# Substitutions in a nanobody against a GIY-YIG domain protein

The surface this nanobody covers is a largely hydrophobic strand, with neighbouring loops and helices, on a GIY-YIG domain-containing protein from Eubacteriales. All structures and binding effects described here are computed, and none is measured.

Target sequence: MFNKIIDKIKGAGVLSLSLEEASKKASTSMGCYKLYLDGVKYVGRAENGLRKEFDRLYNLKGRTLAEKEIKANRDKISVSFVILPTKEKCREIEMKWINQLKPEWNKLKM

Starting nanobody: QVQLVESGGGLVQAGGSLRLSCAASGSTFRIQLMGWYRQAPGKERELVAAIQPEIDDTYYADSVKGRFTISRDNAKNTVYLQMNSLKPEDTAVYYCAAKLGYSSYPYWGQGTQVTVSS

Predicted structure:
Amino acid sequence: MFNKIIDKIKGAGVLSLSLEEASKKASTSMGCYKLYLDGVKYVGRAENGLRKEFDRLYNLKGRTLAEKEIKANRDKISVSFVILPTKEKCREIEMKWINQLKPEWNKLKM
Amino acid sequence: QVQLVESGGGLVQAGGSLRLSCAASGSTFRIQLMGWYRQAPGKERELVAAIQPEIDDTYYADSVKGRFTISRDNAKNTVYLQMNSLKPEDTAVYYCAAKLGYSSYPYWGQGTQVTVSS
């Protein structure tokens, strides 16, 4: 319930960017992110910077099944993110979100 | 632009307490992460505590866990650091910092001195 309420409030336009916009405008700080396509489809972490990670995601070659989904939908995906102070927090929050949300694309096998 | 003003530093005996405040002003609606760093003479600046209100999450360095508490008053755009059971090794200049969602660089306060005598 709590995460659904927060996601709904954020999805109403606050901090919601297209993946392309995020690749150019997101913070360069580390953090965690969600990819949206009719709900949360993927959760990841950006230990080396959110903007760099969104740039990588926007320009994926699509080697894994998850990457193929992101590549195929890159212009329809919107994103949200949070800035976090350490790589350990990035891993912790990513794991928490994956467990809570069970995003479809995180479940895809090689 | 964001401006950060720290207050609450000073001299205190070991075992004592202090409460630091960091008031943010300006375009504060974009702040995603606020925290406290400290720098002792001859040492590098280190992260002490941080708060991420979007996900109701906090961080503490191992050296301060159980003794320091970070909190936020959203109505005043103010972050606090309650420092209990202070030790001489907590002596440092404490800096407030803020990171915005669309900024490449953090904003820093001017720092406030905390001195813990034995």

Numbering is sequential along each chain, not by an antibody scheme. The binder's CDR1 and CDR2 lie along target F81 to P85, CDR2 continues to the helix bearing K89, and CDR3 reaches the loop around S27. Each trial modifies the running best, initially the starting nanobody.

Trial 1. D57Y replaces a CDR2 aspartate that forms a salt bridge with target K89, close to the like-charged E92. With the running best as the baseline, predicted affinity falls sharply. No reliable pose emerges, probably because tyrosine is bulky and cannot supply the charge pairing.

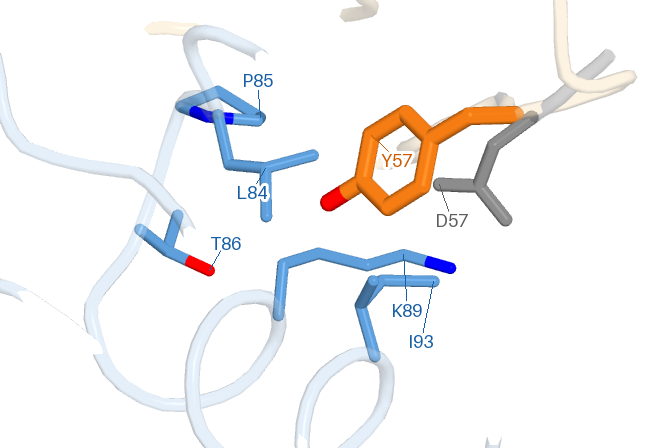
D57Y overlaid on the earlier pose near target P85, K89 and I93, with the old side chain gray, the new one orange and target residues blue. The close-ups each come from a single predicted structure, whose polar contacts are dashed; the text follows the consensus of the predictions, so the two can differ.

Trial 2. D57Q comes with S104Q, which replaces a CDR3 serine contacting target T28 and hydrogen-bonding to R51. The binder is expected to bind much less tightly. Its placement is uncertain; lost charge at 57 or added length at 104 could be responsible.

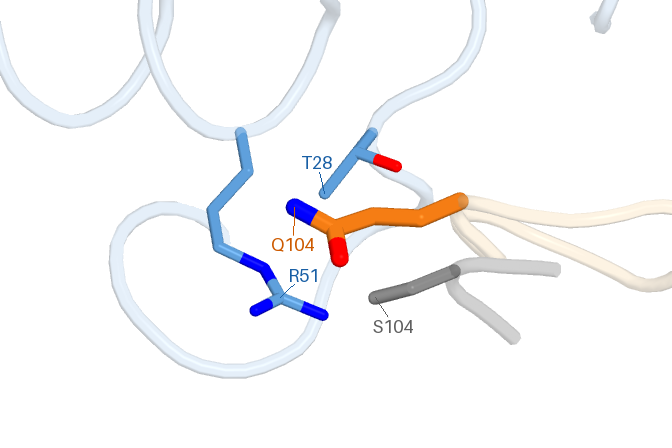
S104Q overlaid on the earlier pose near target T28 and R51.

Trial 3. Q52M changes a CDR2 glutamine that hydrogen-bonds to the backbone of target I83. The prediction classes this mutant as strongly affinity-reducing, with no dependable pose. Methionine is similar in size but lacks the amide, suggesting that the hydrogen bond matters.

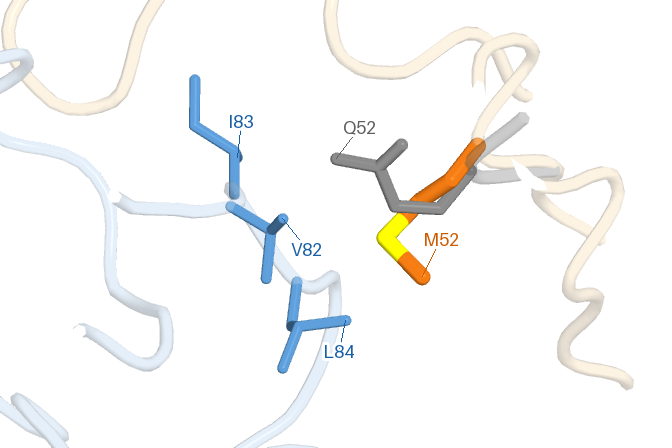
Q52M overlaid on the earlier pose near target V82, I83 and L84.

Trial 4. A50G removes a CDR2 methyl group resting against target P85. Against the running best, computed affinity drops steeply, and the binder finds no clear position. Glycine may leave a gap beside the proline ring or loosen the binder's own strand.

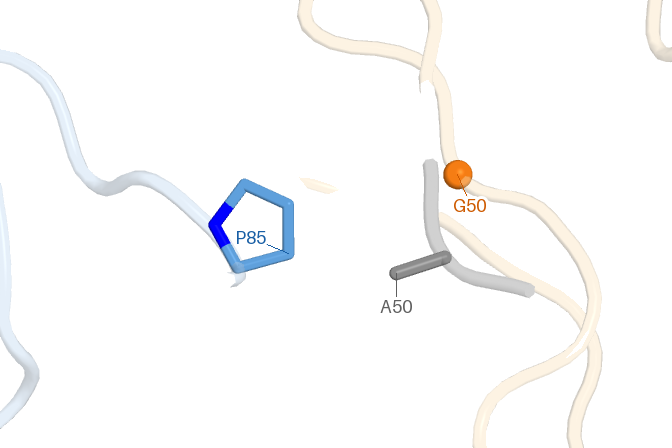
A50G beside target P85.

Trial 5. P53K replaces a CDR2 proline with no persistent target contact. The binder is expected to bind more tightly, and this becomes the running best. The pose shifts and binder S104 loses its bond to target R51, while the lysine gains no steady partner. The contacts do not explain the gain, though removing proline may let the loop settle differently.

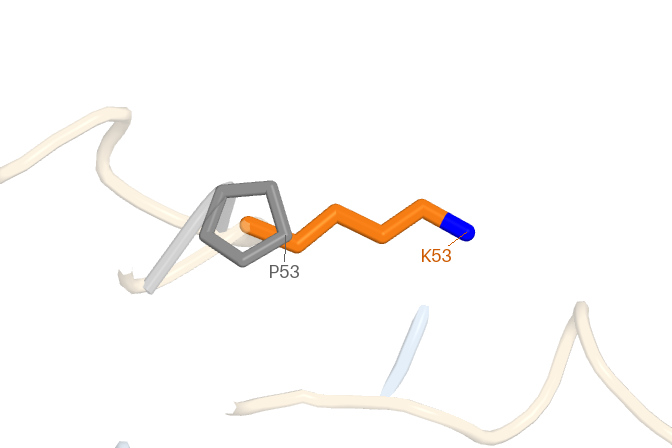
P53K, with no target residue close enough to draw.

Trial 6. L33A shortens a CDR1 leucine lying against target I83 and P85, while L100G removes a CDR3 side chain that grazes target S27 and I83. The mutant is predicted to be strongly affinity-reducing and cannot be placed reliably. Lost hydrophobic cover at 33 is plausible, but so is a floppier CDR3.

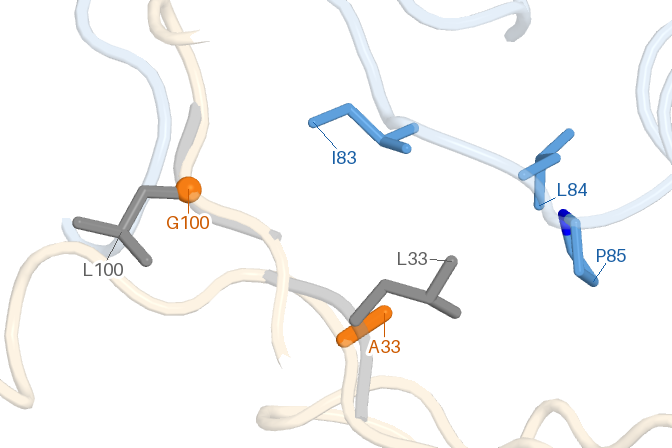
L33A and L100G overlaid on the earlier pose near target I83, L84 and P85.

Trial 7. Q52L and D57L put leucines in place of the glutamine that touches target V82 and bonds to I83, and the aspartate paired with target K89. Modelled affinity falls far below the running best. No convincing pose remains, perhaps because neither leucine can make the polar interaction it replaces.

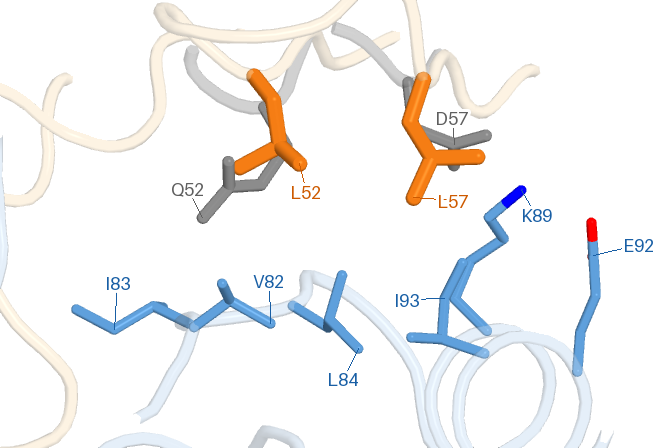
Q52L and D57L overlaid on the earlier pose near target V82, I83, K89 and E92.

Trial 8. L100V trims the leucine brushing target S27 and I83, and Y102K replaces a CDR3 ring resting on target L17. Binding is expected to be much weaker, and the pose is unresolved. Lysine may suit that hydrophobic contact poorly, although the two effects cannot be separated.

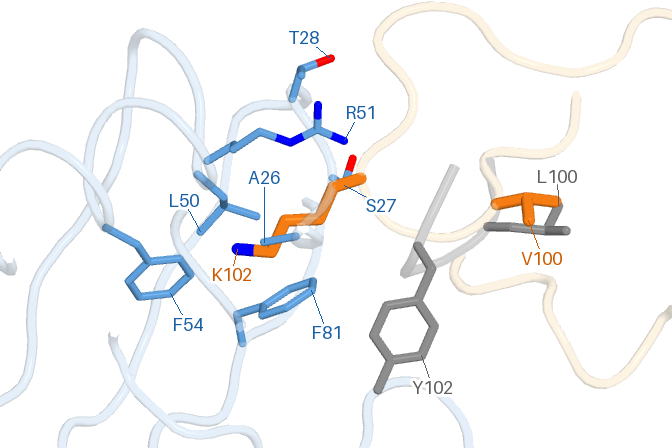
L100V and Y102K overlaid on the earlier pose near target S27, R51 and F81.

Trial 9. F29S, Y59G, L100I and S103I arrive together. Binder F29 has no steady contact, Y59 covers target P85, T86 and K89, L100 makes only glancing contacts, and the S103 backbone bonds to target S27. The combination is predicted to be strongly affinity-reducing, without a trustworthy pose. Losing the broad ring at 59 is one possible cause among several.

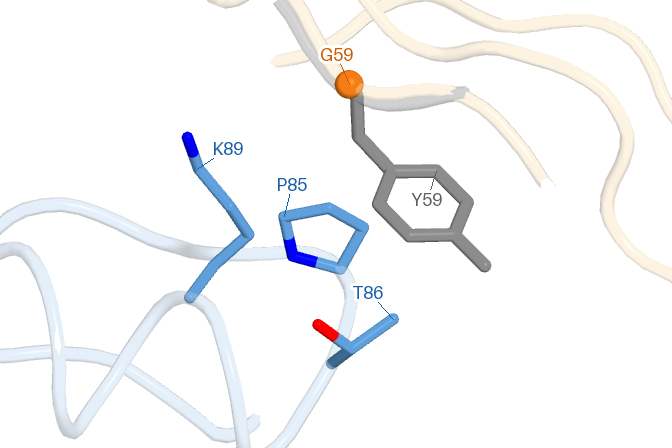
Y59G overlaid on the earlier pose near target P85, T86 and K89.

Trial 10. I55A shrinks a CDR2 isoleucine nestled against target V82 and I93. Relative to the running best, predicted affinity drops sharply. The binder has no settled placement, probably because alanine is too short to bridge these hydrophobic side chains from strand and helix.

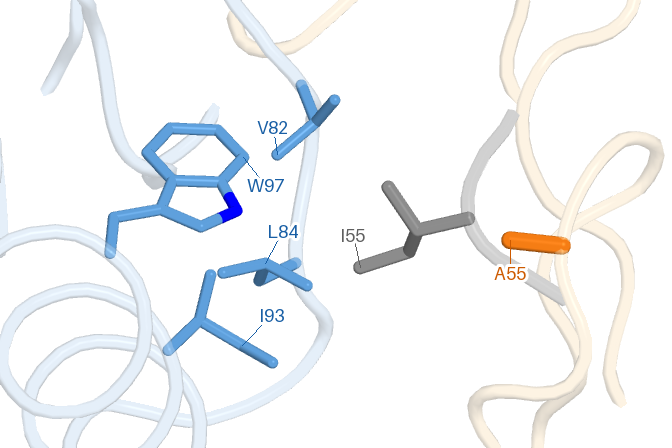
I55A overlaid on the earlier pose near target V82, L84, I93 and W97.

Trial 11. L33G, D57G, Y59L and S103L alter, respectively, the packing against target I83 and P85, the salt bridge to K89, the cover over P85 to K89, and the residue whose backbone bonds to S27. The binder is expected to bind far less tightly. No clear pose survives, and with so many contacts disturbed, no single substitution can be blamed.

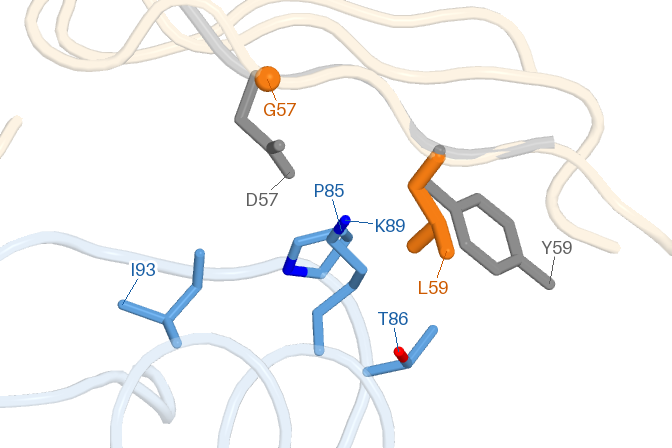
Y59L and D57G overlaid on the earlier pose near target P85, T86, K89 and I93.

Trial 12. Q52L, now alone, replaces the glutamine touching target V82 and bonding to the I83 backbone. It is computed to be strongly affinity-reducing, with an uncertain pose. As with methionine, hydrophobic bulk apparently cannot stand in for the hydrogen bond.

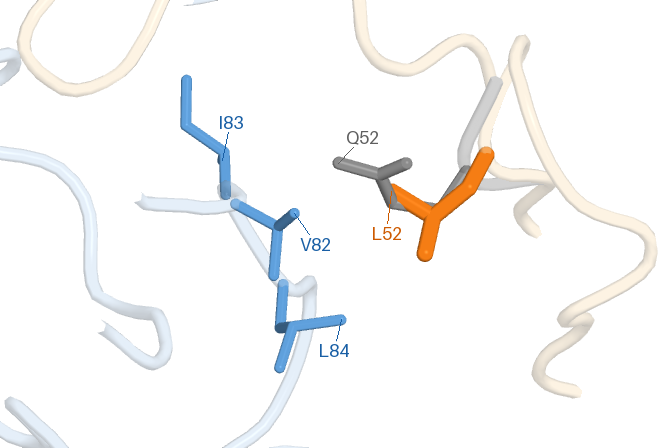
Q52L overlaid on the earlier pose near target V82, I83 and L84.

Trial 13. E54D shortens a CDR2 glutamate that grazes target V82, and Y105D replaces a CDR3 tyrosine with no lasting target contact. Predicted affinity ends up far below the running best. Neither aspartate engages the target steadily, the pose shifts, and binder G101 loses its backbone bond to target S27. The damage may be indirect, through loop shape.

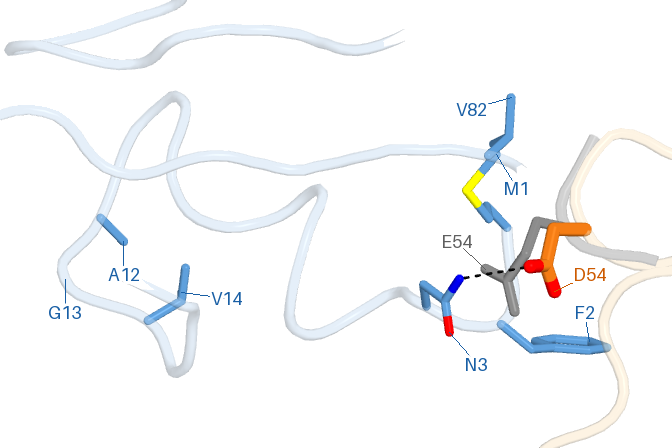
E54D near target F2, G13, V14 and V82.

Trial 14. S103F puts a large ring on the CDR3 residue whose backbone bonds to target S27. Much looser binding is expected, and no reliable pose is found. Phenylalanine could in principle keep a backbone bond, so crowding against the target loop is a likely explanation.

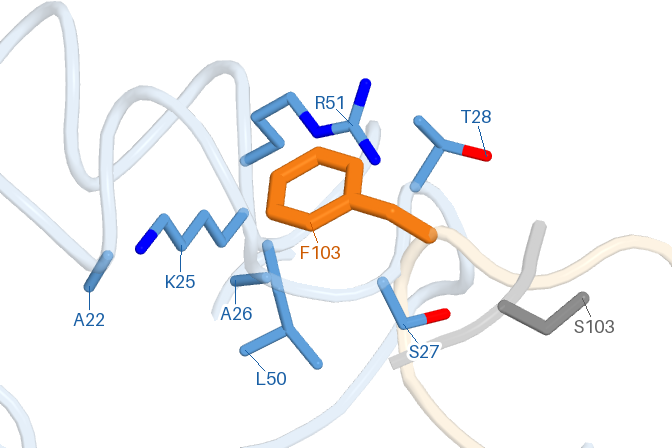
S103F overlaid on the earlier pose near target K25, S27, T28 and R51.

Trial 15. F29Y, L100F, Y102N and S104P are combined. Binder F29 has no steady partner, L100 skims target S27 and I83, Y102 rests on L17, and S104 hydrogen-bonds to T28. The prediction is strongly affinity-reducing. Y29 stays unengaged, F100 and N102 touch only lightly, and P104 merely grazes target T28. Binder G101 and S103 both lose their bonds to target S27, suggesting that CDR3 no longer fits this loop.

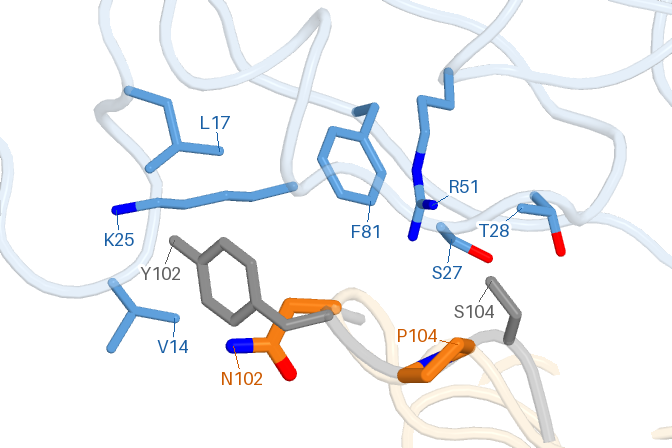
Y102N and S104P near target L17, S27, T28 and F81.

Trial 16. E54P replaces the glutamate at the edge of target V82. Compared with the running best, modelled affinity falls steeply, leaving the pose in doubt. So light a contact hardly explains this; proline may force an unsuitable bend on CDR2.

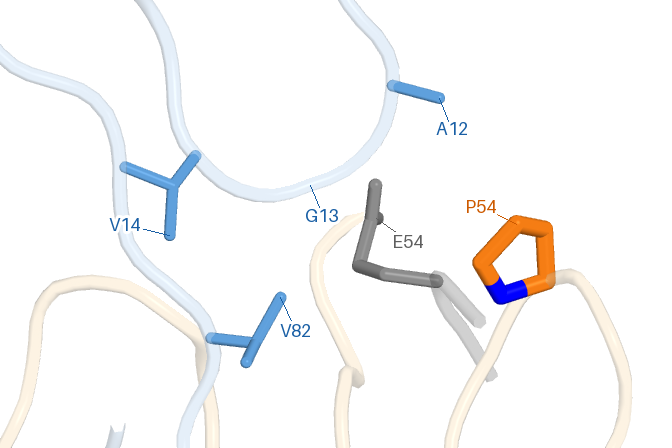
E54P overlaid on the earlier pose near target G13, V14 and V82.

Trial 17. L100S replaces the leucine skimming target S27 and I83, and G101S adds a side chain to the glycine whose backbone bonds to S27. The binder is expected to bind more tightly, and both substitutions join the running best. S100 still touches lightly, while S101 keeps the bond and meets target F81. Binder Q32 gains contact with target V82, and S104 regains its bond to R51. The pair may seat CDR3 more snugly.

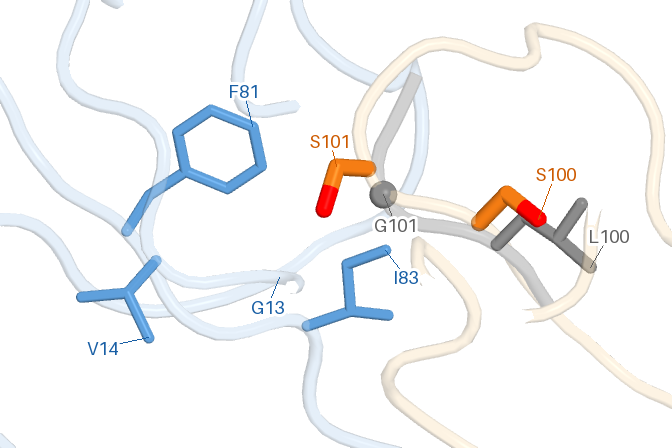
L100S and G101S near target V14, F81 and I83.

Trial 18. E54K, Y102F, S103V and P106A come together. Binder E54 grazes target G13, V14 and V82, Y102 now lies against L15, L17 and F81, S103 only brushes S27 and T28, and P106 has no steady contact. The set is predicted to be affinity-enhancing and becomes the running best. K54 bonds to the target F81 backbone and packs against V82, F102 contacts L17, K25 and F81, and the V103 backbone bonds to S27. A106 stays unengaged. The added hydrogen bonds may help, but no substitution is isolated.

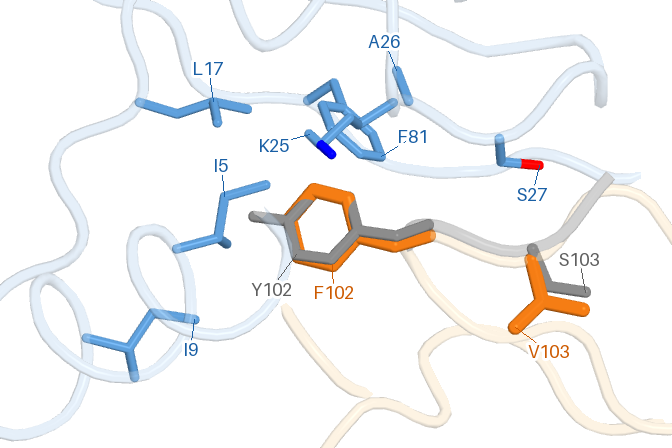
Y102F and S103V near target L17, K25, S27 and F81.

Trial 19. S101N enlarges the serine that bonds through its backbone to target S27 and touches F81. Predicted affinity falls below the running best. Asparagine keeps that bond but loses the F81 contact, and binder V103 loses its own bond to S27. The larger side chain probably nudges the loop out of place.

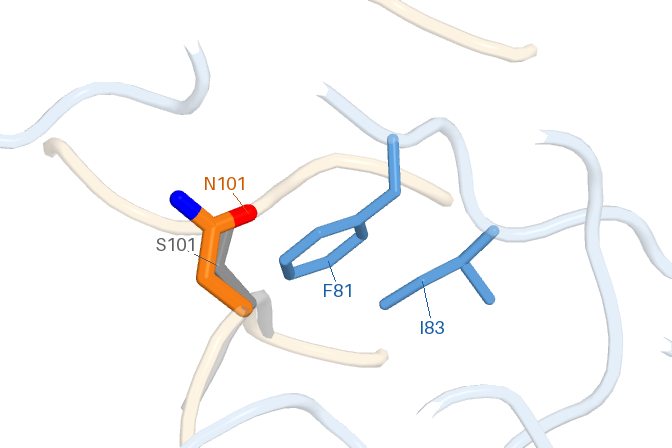
S101N near target F81 and I83.

The best design overall comes from trial 18 and carries P53K, E54K, L100S, G101S, Y102F, S103V and P106A. It is predicted to bind far better than the starting nanobody, with a confidently modelled interface.

Final nanobody: QVQLVESGGGLVQAGGSLRLSCAASGSTFRIQLMGWYRQAPGKERELVAAIQKKIDDTYYADSVKGRFTISRDNAKNTVYLQMNSLKPEDTAVYYCAAKSSFVSYAYWGQGTQVTVSS

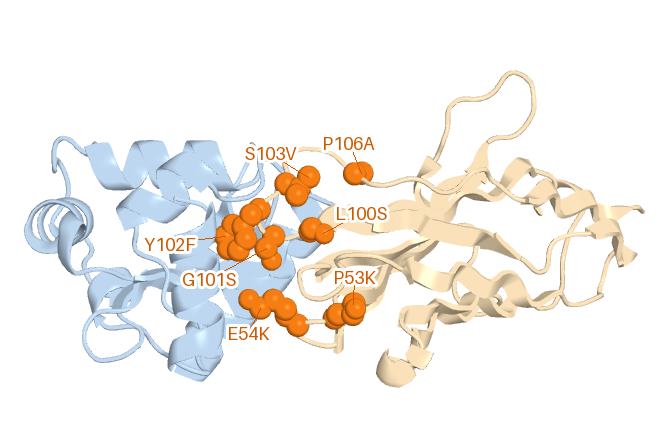
The final complex, with the target pale blue, the binder pale orange and side chains that differ from the start as orange spheres.

The predictions favor a binder that combines hydrogen bonds to the backbone of target F81 and I83 with close hydrophobic packing. Binder Q32, Q52 and K54 supply those bonds, while L33, A50 and Y59 surround target P85, and I55 bridges V82 and I93. An aspartate at 57 pairs with target K89. Single substitutions give the clearest support for keeping A50, Q52, I55 and D57.

In CDR3, the predictions favor backbone bonds to target S27, with a small serine at binder 101 and valine at 103, an aromatic ring at 102 against target L17 and F81, and serine at 104 for target T28 and R51. These preferences rest largely on combined substitutions. They argue against hydrophobic replacements at 52, trimming 50 or 55, losing the charge at 57, proline at 54, asparagine at 101 and a bulky ring at 103.